# Nanobody variants against a bacterial ABC transporter protein

The target was a bacterial ABC transporter domain-containing protein, possibly a single domain of it.

Target sequence: MANSLVKRYKGAAGPALDNFNLQVHAGEFFGLLGANGAGKTTAISIFSGLFPPDSGTVSVLGIDFHQQPNKIKQMAGLVPQDIALYDNLTGRENLLFFGRLYGLTGKKLQDRIEWCLDFSRLTDQAADFVSTYSGGMKRRLNLAAGLLHIPHILFLDEPTVGIDAQSRHLIHGQLTELNKNGTTIIYTTHYMEEAQELCSRIGIIDDGRIIEQGTPAGLLQQSGRRNLEDLFLHLTGRQLRDCQI

Starting nanobody, numbered sequentially rather than by an antibody scheme: AVQLQASGGGFVQPGGSLRLSCAASGFTDDDYPMGWFRQAPGKEREFVSAINLIIDRTYYADSVKGRFTISRDNSKNTVYLQMNSLRAEDTATYYCARLEGPLLPGLSPDRFVDVWGQGTQVTVSS

Modelled complex:
């Protein structure tokens, strides 16, 4: 839950978030939709506890961000758009490194690494350096690293951008299965068809504000639009990233 | 520290019912799912049921679906397992547990138990 959030970066002409209001229910697969620069990454960074807003309030799983930000970091997983993997380490070594950052050791760490490799379909490539991984393999490993500590809520910042269709499809299935098993998911994308397929509810962000939210079907019915891409263009006058070329 | 105490086991005839209780002591919040596991003599511990109050979901092993019901007292740190239509193969020591987080696909739930409770014996015999 986010109320009246404002975030301004030093030197920026305007706020990245400006009176941003959002409520996501536990167990949802929620899509935050918008163009690049609309505030998606800033919102996800605040929700995951990476940094505070300049003003307003955030509550995650009933935990107030201002009072217990470290508890939010412990219970949340963040899968950033910019992959932060070590190319000169193997896939297994990357998971070992990140697992230790979460405080995992011994048998628990080894069991979690094996689960992550199997879940991401990278077991057979676990001993290969990440420098040899395709973009899709890197995205799948990036997702797996975000799951090492068993987060209750998972924040994903455009997790399928720039990858092949097979890897995108696998990641969609993985996220759907996590959600069915109780993981709350907040998923940013500028691919409206993807959000329409996967998400139970969506919020459309423009210029740092939520301008529309609801179920995909409900929003299309209310607006009379054919699909979410058409609705987004109608509301914002903006072309989506995947529609510009 | 969180401690879990299971109770309510006993002897029952096939087709009978029992209700198990798991009382938590120490600090426990609703952010963590609670579950039941069982272990028959000579067998590995197996998952029975879990409840996640954050998302209002319950989970059951296929062997117990439709016969067992897991629930939680809203004001208490107590989890119940109502066991109906009991069969001889339900004979086991039953353990309650707190899980580290949501169930993960393909990971045995016992691999991510945070706290185990003491067991309670259930015997189904004519």
């Amino acid at each position: 839950m986010a109320n009246s959030l404002v975030k301004r970066y030093k030197g920026a002409a305007g706020p990245a978030l400006d009176n941003f209001n959002l409520q996501v229910h536990a167990g949802e697969f929620f899509g935050l939709l918008g163009a690049n620069g609309a505030g998606k990454t800033t919102a996800i960074s605040i929700f995951s506890g990476l940094f505070p807003p300049d003003s307003g309030t955030v509550s995650v799983l009933g935990i107030d961000f201002h009072q217990q930000p470290n508890k939010i970091k412990q219970m949340a997983g963040l899968v950033p758009q910019d992959i932060a993997l070590y190319d000169n380490l193997t896939g297994r070594e990357n998971l070992l490194f990140f697992g230790r950052l979460y405080g995992l050791t011994g048998k628990k760490l080894q069991d979690r690494i094996e689960w992550c490799l199997d879940f991401s379909r990278l077991t057979d490539q676990a001993a290969d350096f990440v420098s040899t991984y395709s973009g899709g393999m890197k995205r799948r490993l990036n997702l797996a690293a975000g799951l090492l500590h068993i987060p209750h809520i998972l924040f994903l910042d455009e997790p399928t951008v720039g990858i092949d269709a097979q890897s995108r499809h696998l990641i969609h299935g993985q996220l759907t299965e996590l959600n069915k098993n109780g993981t709350t998911i907040i998923y940013t994308t500028h691919y409206m068809e993807e959000a329409q397929e996967l998400c139970s509810r969506i919020g459309i962000i423009d210029d740092g504000r939520i301008i529309e939210q609801g179920t995909p079907a409900g929003l299309l019915q209310q607006s009379g639009r054919r699909n979410l891409e058409d609705l987004f263009l109608h509301l914002t006058g903006r072309q989506l990233r995947d529609c510009q070329i | 520290a969180v401690q879990l105490q299971a109770s309510g086991g006993g002897f029952v005839q096939p087709g009978g019912s029992l209700r198990l209780s798991c009382a938590a002591s120490g600090f426990t919040d609703d952010d963590y799912p609670m579950g039941w596991f069982r272990q028959a003599p000579g067998k590995e511990r197996e998952f029975v049921s879990a409840i996640n109050l954050i998302i209002d979901r319950t989970y059951y092993a296929d062997s117990v679906k439709g016969r067992f019901t897991i629930s939680r007292d809203n004001s208490k740190n107590t989890v119940y397992l109502q066991m109906n239509s009991l069969r001889a193969e339900d004979t086991a020591t039953y353990y309650c547990a707190r899980l580290e987080g949501p169930l993960l696909p393909g990971l045995s739930p016992d691999r991510f138990v945070d706290v185990w409770g003491q067991g309670t014996q259930v015997t189904v015999s004519s």

All structures and outcomes described here were computed predictions, and none was measured in an experiment.

## The CDR2 tip and the CDR3 salt bridges

The first mutant put methionine in place of Ile54 and threonine in place of Ile55 in the binder's CDR2, and it ranked better than the start. Ile54 had only grazed target Ala26 and Leu61, whereas the longer methionine packed against both and reached His152. Thr55 kept contact with target Ala26 but gave up Gly27 and Gly182. Binder Asp31 also lost its contacts with target Lys71, Met75 and His152. Methionine's packing may have outweighed these losses, but the edits were not separated here. Both were carried forward in the running best.

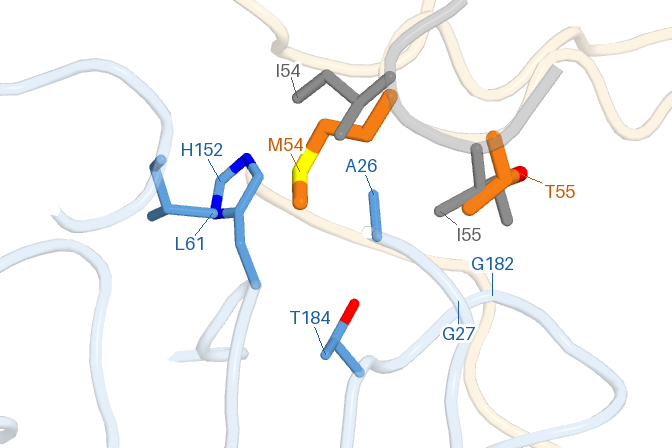
Methionine in place of Ile54 and threonine in place of Ile55, with old side chains gray, new ones orange, and target residues including Ala26, Leu61 and His152 blue. Throughout, dashed lines are the polar contacts of just the one model drawn; the text follows the consensus of the predictions, so the two can differ.

Asparagine in place of Glu100, in CDR3, was predicted to impair binding severely. The glutamate had formed salt bridges with Lys108 and Arg112 on a target helix, and the mutant could not be placed reliably on the target. A shorter, neutral amide was probably a poor partner for those positive charges.

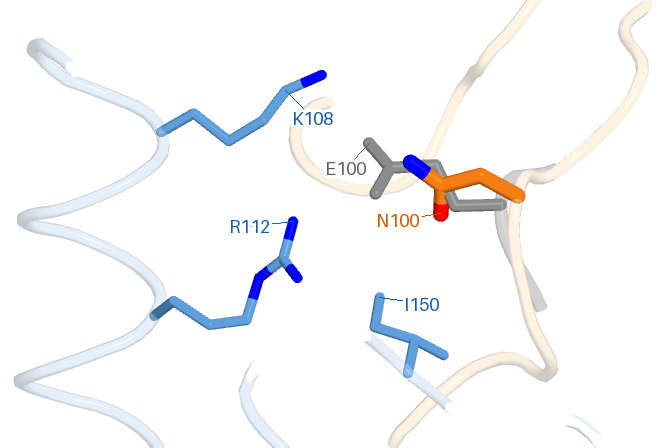
Asparagine in place of Glu100, laid onto the earlier pose beside target Lys108, Arg112 and Ile150.

## The CDR3 loop and the CDR2 hydrogen bonds

With glycine in place of Pro105 and arginine in place of Leu107, computed binding went down sharply. In CDR3, Pro105 had made a backbone hydrogen bond to target Trp115 and rested against Glu177, while Leu107 had lain against the same tryptophan. No dependable pose emerged. A looser loop or a charge replacing hydrophobic contact could each have been responsible.

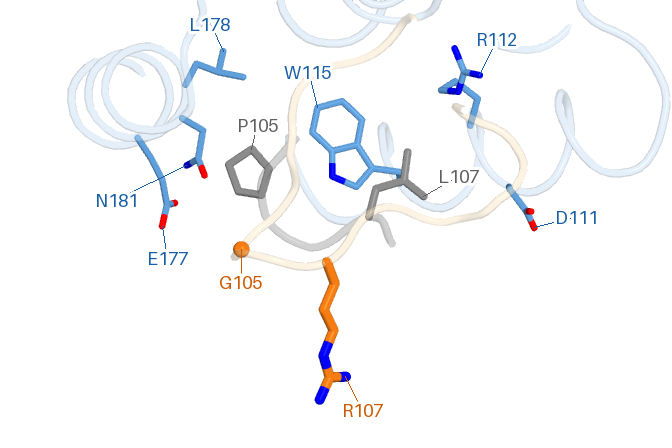
Glycine in place of Pro105 and arginine in place of Leu107, overlaid on the earlier pose near target Arg112, Trp115 and Glu177.

Glutamate in place of Arg57, together with valine in place of Gly106, came out far behind the running best in the prediction. Arg57, in CDR2, had hydrogen-bonded to the target backbone at Gly27 and Asn179, while Gly106, in CDR3, had just brushed target Trp115. The mutant's binding mode was uncertain. Glutamate cannot replace arginine as a donor to backbone carbonyls, and valine restricts turns that glycine allows, so either edit might have hurt.

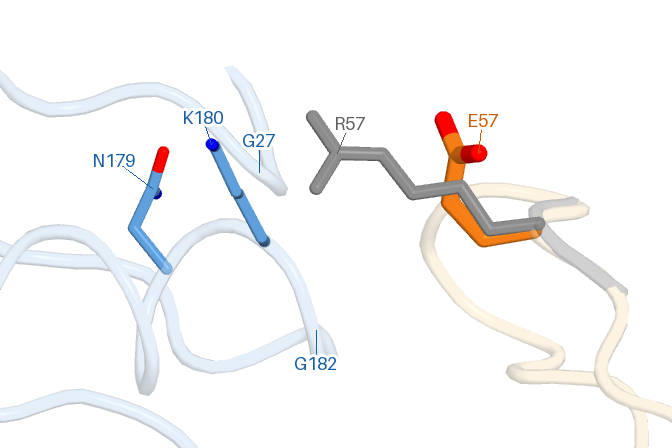
Glutamate in place of Arg57, laid onto the earlier pose with target Gly27, Asn179 and Lys180.

A mutant with threonine in place of Arg57 and methionine in place of Pro105 ranked far worse. It altered both the CDR2 link to the target backbone and the CDR3 residue beside target Trp115, and it had no trustworthy pose. Threonine's short reach and the loss of proline's rigid ring were both plausible causes.

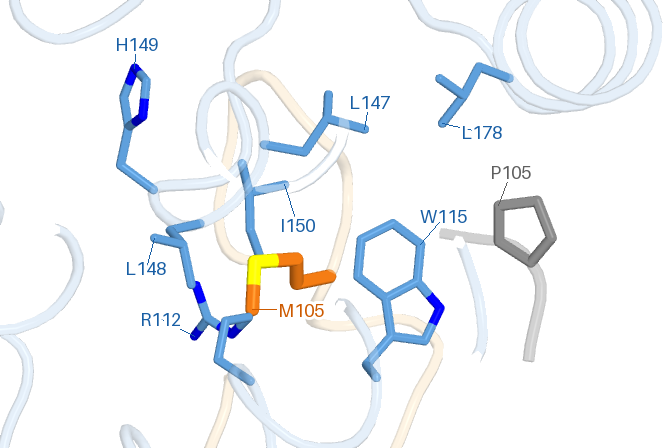
Methionine in place of Pro105, overlaid on the earlier pose among target residues including Trp115, Ile150 and Leu178.

Leucine in place of Arg57, on its own, was predicted to impair binding greatly. Leucine settled against target Ala26, but the hydrogen bonds to Gly27 and Asn179 were gone. Binder Tyr59 lost its hydrogen bond to target Asn181, and binder Tyr32 came away from target His152. New contacts from binder Asp31, Met54 and Tyr59 to target Lys71, Met75 and Gly182, respectively, did not compensate. This suggested that position 57 needed a long hydrogen-bond donor, consistent with the glutamate and threonine mutants.

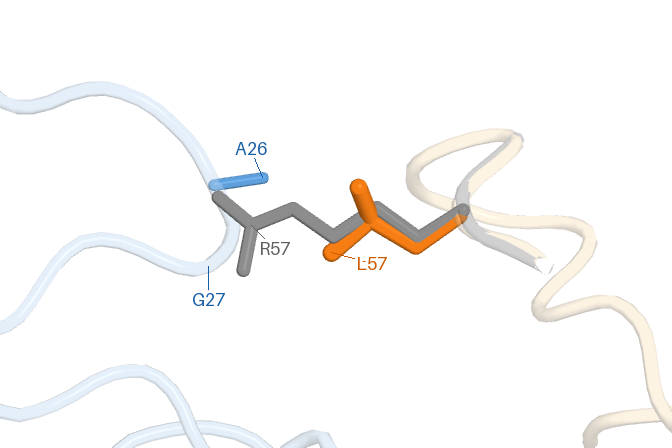
Leucine in place of Arg57 near target Ala26 and Gly27, with the old binder laid onto the new pose.

Computed binding fell steeply with asparagine in place of Leu104 and tyrosine in place of Gly106. Leu104 had nestled against target Trp115 and Ile150, a nonpolar surface that an amide would be expected to suit poorly. Tyrosine might also have crowded the loop beside that tryptophan. With paired edits and no reliable pose, the cause stayed open.

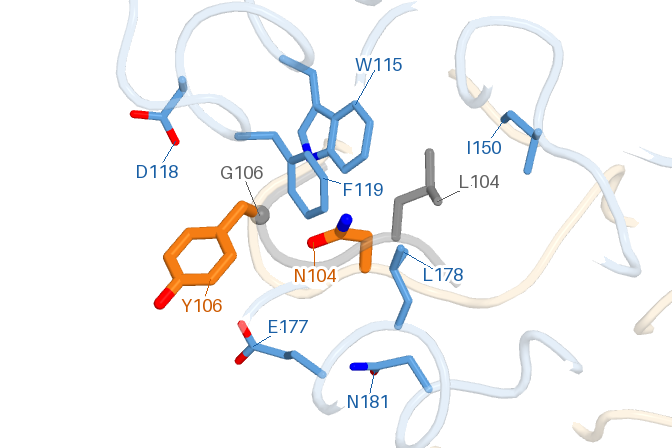
Asparagine in place of Leu104 and tyrosine in place of Gly106, laid onto the earlier pose near target Trp115, Phe119 and Ile150.

Threonine in place of Gly101 plus arginine in place of Pro102 ranked far below the running best. In this stretch of CDR3, Gly101 had lightly touched target Ile150 and His152, and Pro102 had fitted against target His152, Gly182 and Thr183. The prediction settled on no clear arrangement, perhaps because the loop ran too close to the target to accept larger side chains.

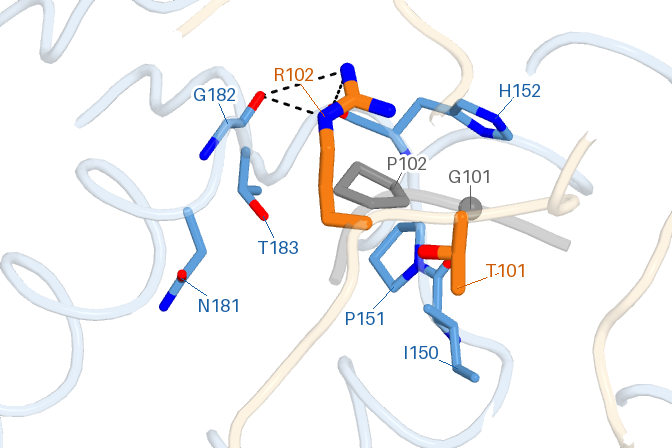
Threonine in place of Gly101 and arginine in place of Pro102, with target Ile150, His152, Gly182 and Thr183.

Leucine in place of Tyr59, paired with valine in place of Gly106, came out far behind in the prediction. Tyr59, in CDR2, had leaned on target Asn181 and hydrogen-bonded to its backbone, a bond that leucine's side chain cannot make. The complex could not be modelled with confidence. Every mutant that changed Gly106 fared badly, but each carried a second edit, so glycine's importance remained unproven.

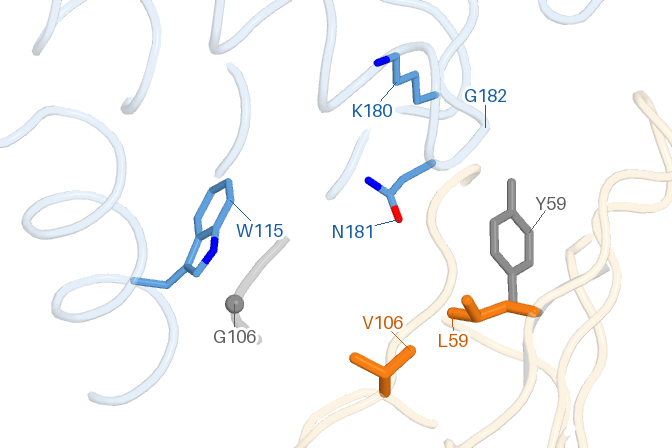
Leucine in place of Tyr59 and valine in place of Gly106, overlaid on the earlier pose with target Trp115 and Asn181.

## Charge and backbone shape in CDR3

Lysine in place of Arg111 was predicted to improve binding, and this mutant became the running best. Lysine kept the packing and salt bridge with target Asp111, without arginine's close approach to the like-charged target Lys107. Binder Asp31 regained target Met75 and His152, and binder Leu103 picked up target Asn181, although binder Met54 lost His152. Reduced repulsion may have helped, but so may these distant shifts.

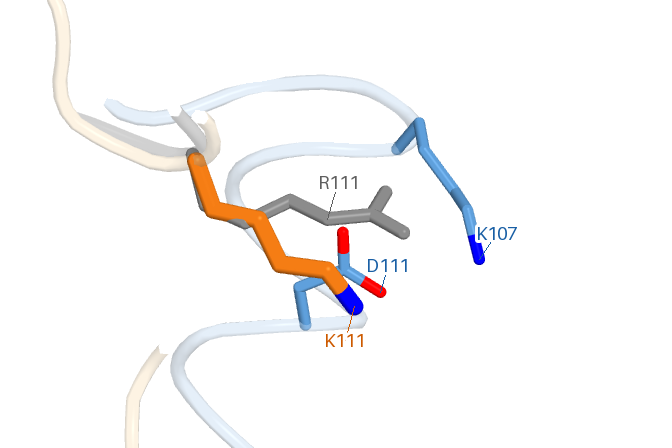
Lysine in place of Arg111, beside target Lys107 and Asp111.

Arginine in place of Gly101 ranked far worse than the new running best. The glycine had made only glancing contact with target Ile150 and His152, yet the mutant had no credible pose. Lost contacts hardly explained so large a drop. More likely, the position needed glycine's small size or backbone freedom.

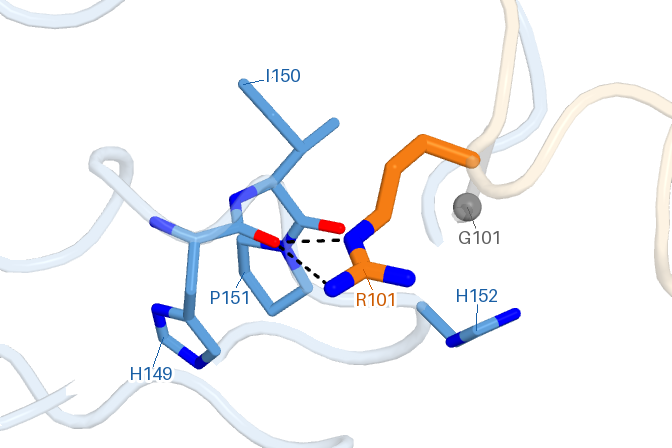
Arginine in place of Gly101, with target His149, Ile150, Pro151 and His152.

Glycine in place of Pro105, this time alone, sent computed binding far down. No convincing complex was predicted. Glycine could in principle keep the backbone hydrogen bond to target Trp115, so the result pointed to proline's ring, which supplies both packing and stiffness. That reading also fitted the mutant carrying methionine here.

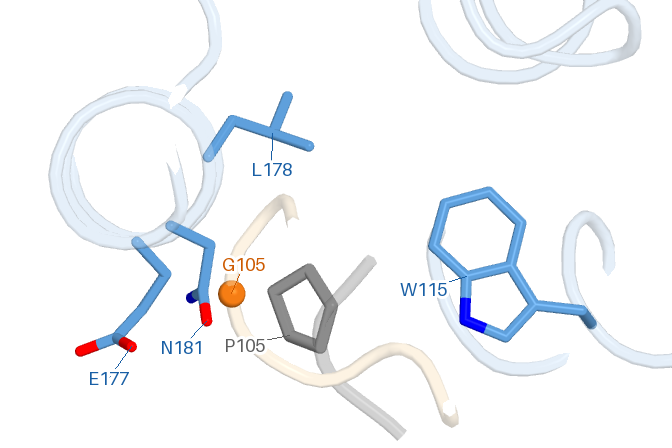
Glycine in place of Pro105, laid onto the earlier pose beside target Trp115, Glu177 and Leu178.

## CDR1 and the neighbouring loops

Isoleucine in place of Asp31 with glycine in place of Leu104 was predicted to impair binding heavily. Asp31, in CDR1, had contacted target Met75 and made a backbone hydrogen bond to His152, while Leu104 had covered target Trp115 and Ile150. The mutant's placement was unresolved. Stripping away the leucine side chain was a plausible cause, though a poor fit of the beta-branched isoleucine could not be excluded.

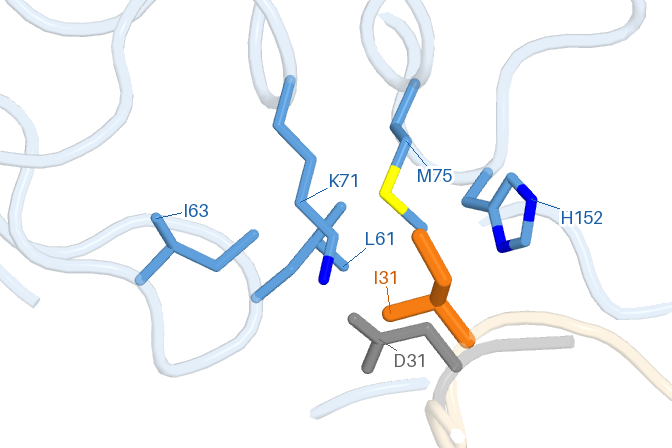
Isoleucine in place of Asp31, overlaid on the earlier pose near target Leu61, Ile63, Met75 and His152.

Leucine in place of Asp31 with isoleucine in place of Thr55 came out ahead in the prediction, and both edits were kept. Leu31 preserved the backbone hydrogen bond to target His152 and extended its packing from Met75 to Leu61 and Ile63. Ile55, the starting residue, again reached target Gly27 and Gly182 as well as Ala26. Binder Arg57 traded its hydrogen bond to target Gly27 for one to Lys180, and binder Pro105 added target Phe119 and Asn181 as binder Leu103 left the latter. Fuller nonpolar packing probably drove the gain, but neither edit could be credited alone.

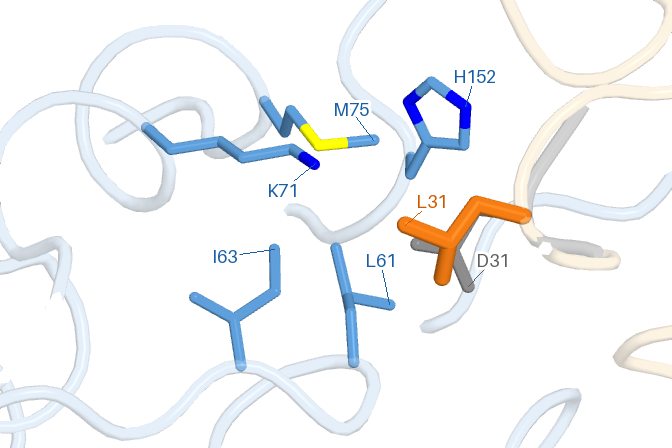
Leucine in place of Asp31, with target Leu61, Ile63, Lys71, Met75 and His152.

## The whole interface

That mutant was the best overall and ranked far better than the start. It carried leucine in place of Asp31, methionine in place of Ile54 and lysine in place of Arg111, and its interface was predicted with confidence.

Final sequence: AVQLQASGGGFVQPGGSLRLSCAASGFTDDLYPMGWFRQAPGKEREFVSAINLMIDRTYYADSVKGRFTISRDNSKNTVYLQMNSLRAEDTATYYCARLEGPLLPGLSPDKFVDVWGQGTQVTVSS

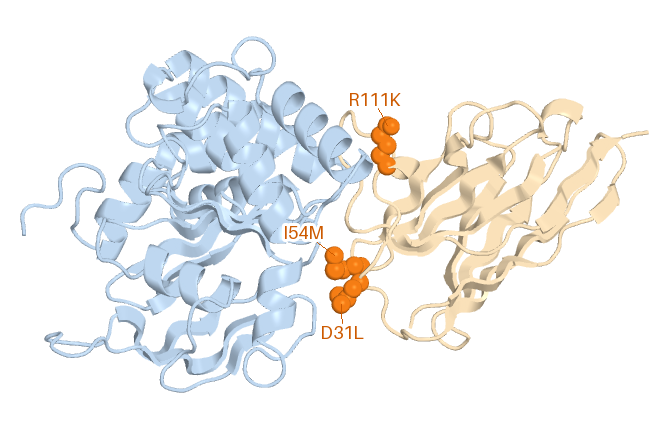
The final complex, with the target pale blue, the binder pale orange and side chains that differ from the start as orange spheres.

The predictions favored a CDR3 with an acidic residue at 100 facing target Lys108 and Arg112, glycine at 101, and proline at 105 beside target Trp115. Paired edits gave less direct support for keeping Pro102, Gly106 and the leucines at 104 and 107. Lysine was preferred to arginine at 111, opposite target Asp111, although it too lay near target Lys107 in the final model.

In CDR1 and CDR2, the favored combination was hydrophobic Leu31, Met54 and Ile55 against the target surface around Met75, Leu61 and Ala26, with binder Arg57 and Tyr59 hydrogen-bonding to the target backbone at Lys180 and Asn181. The predictions argued against neutralizing position 100, adding bulk at 101, loosening the loop at 105, stripping hydrophobic cover from target Trp115, or trading the hydrogen bonding of binder Arg57 for nonpolar contact.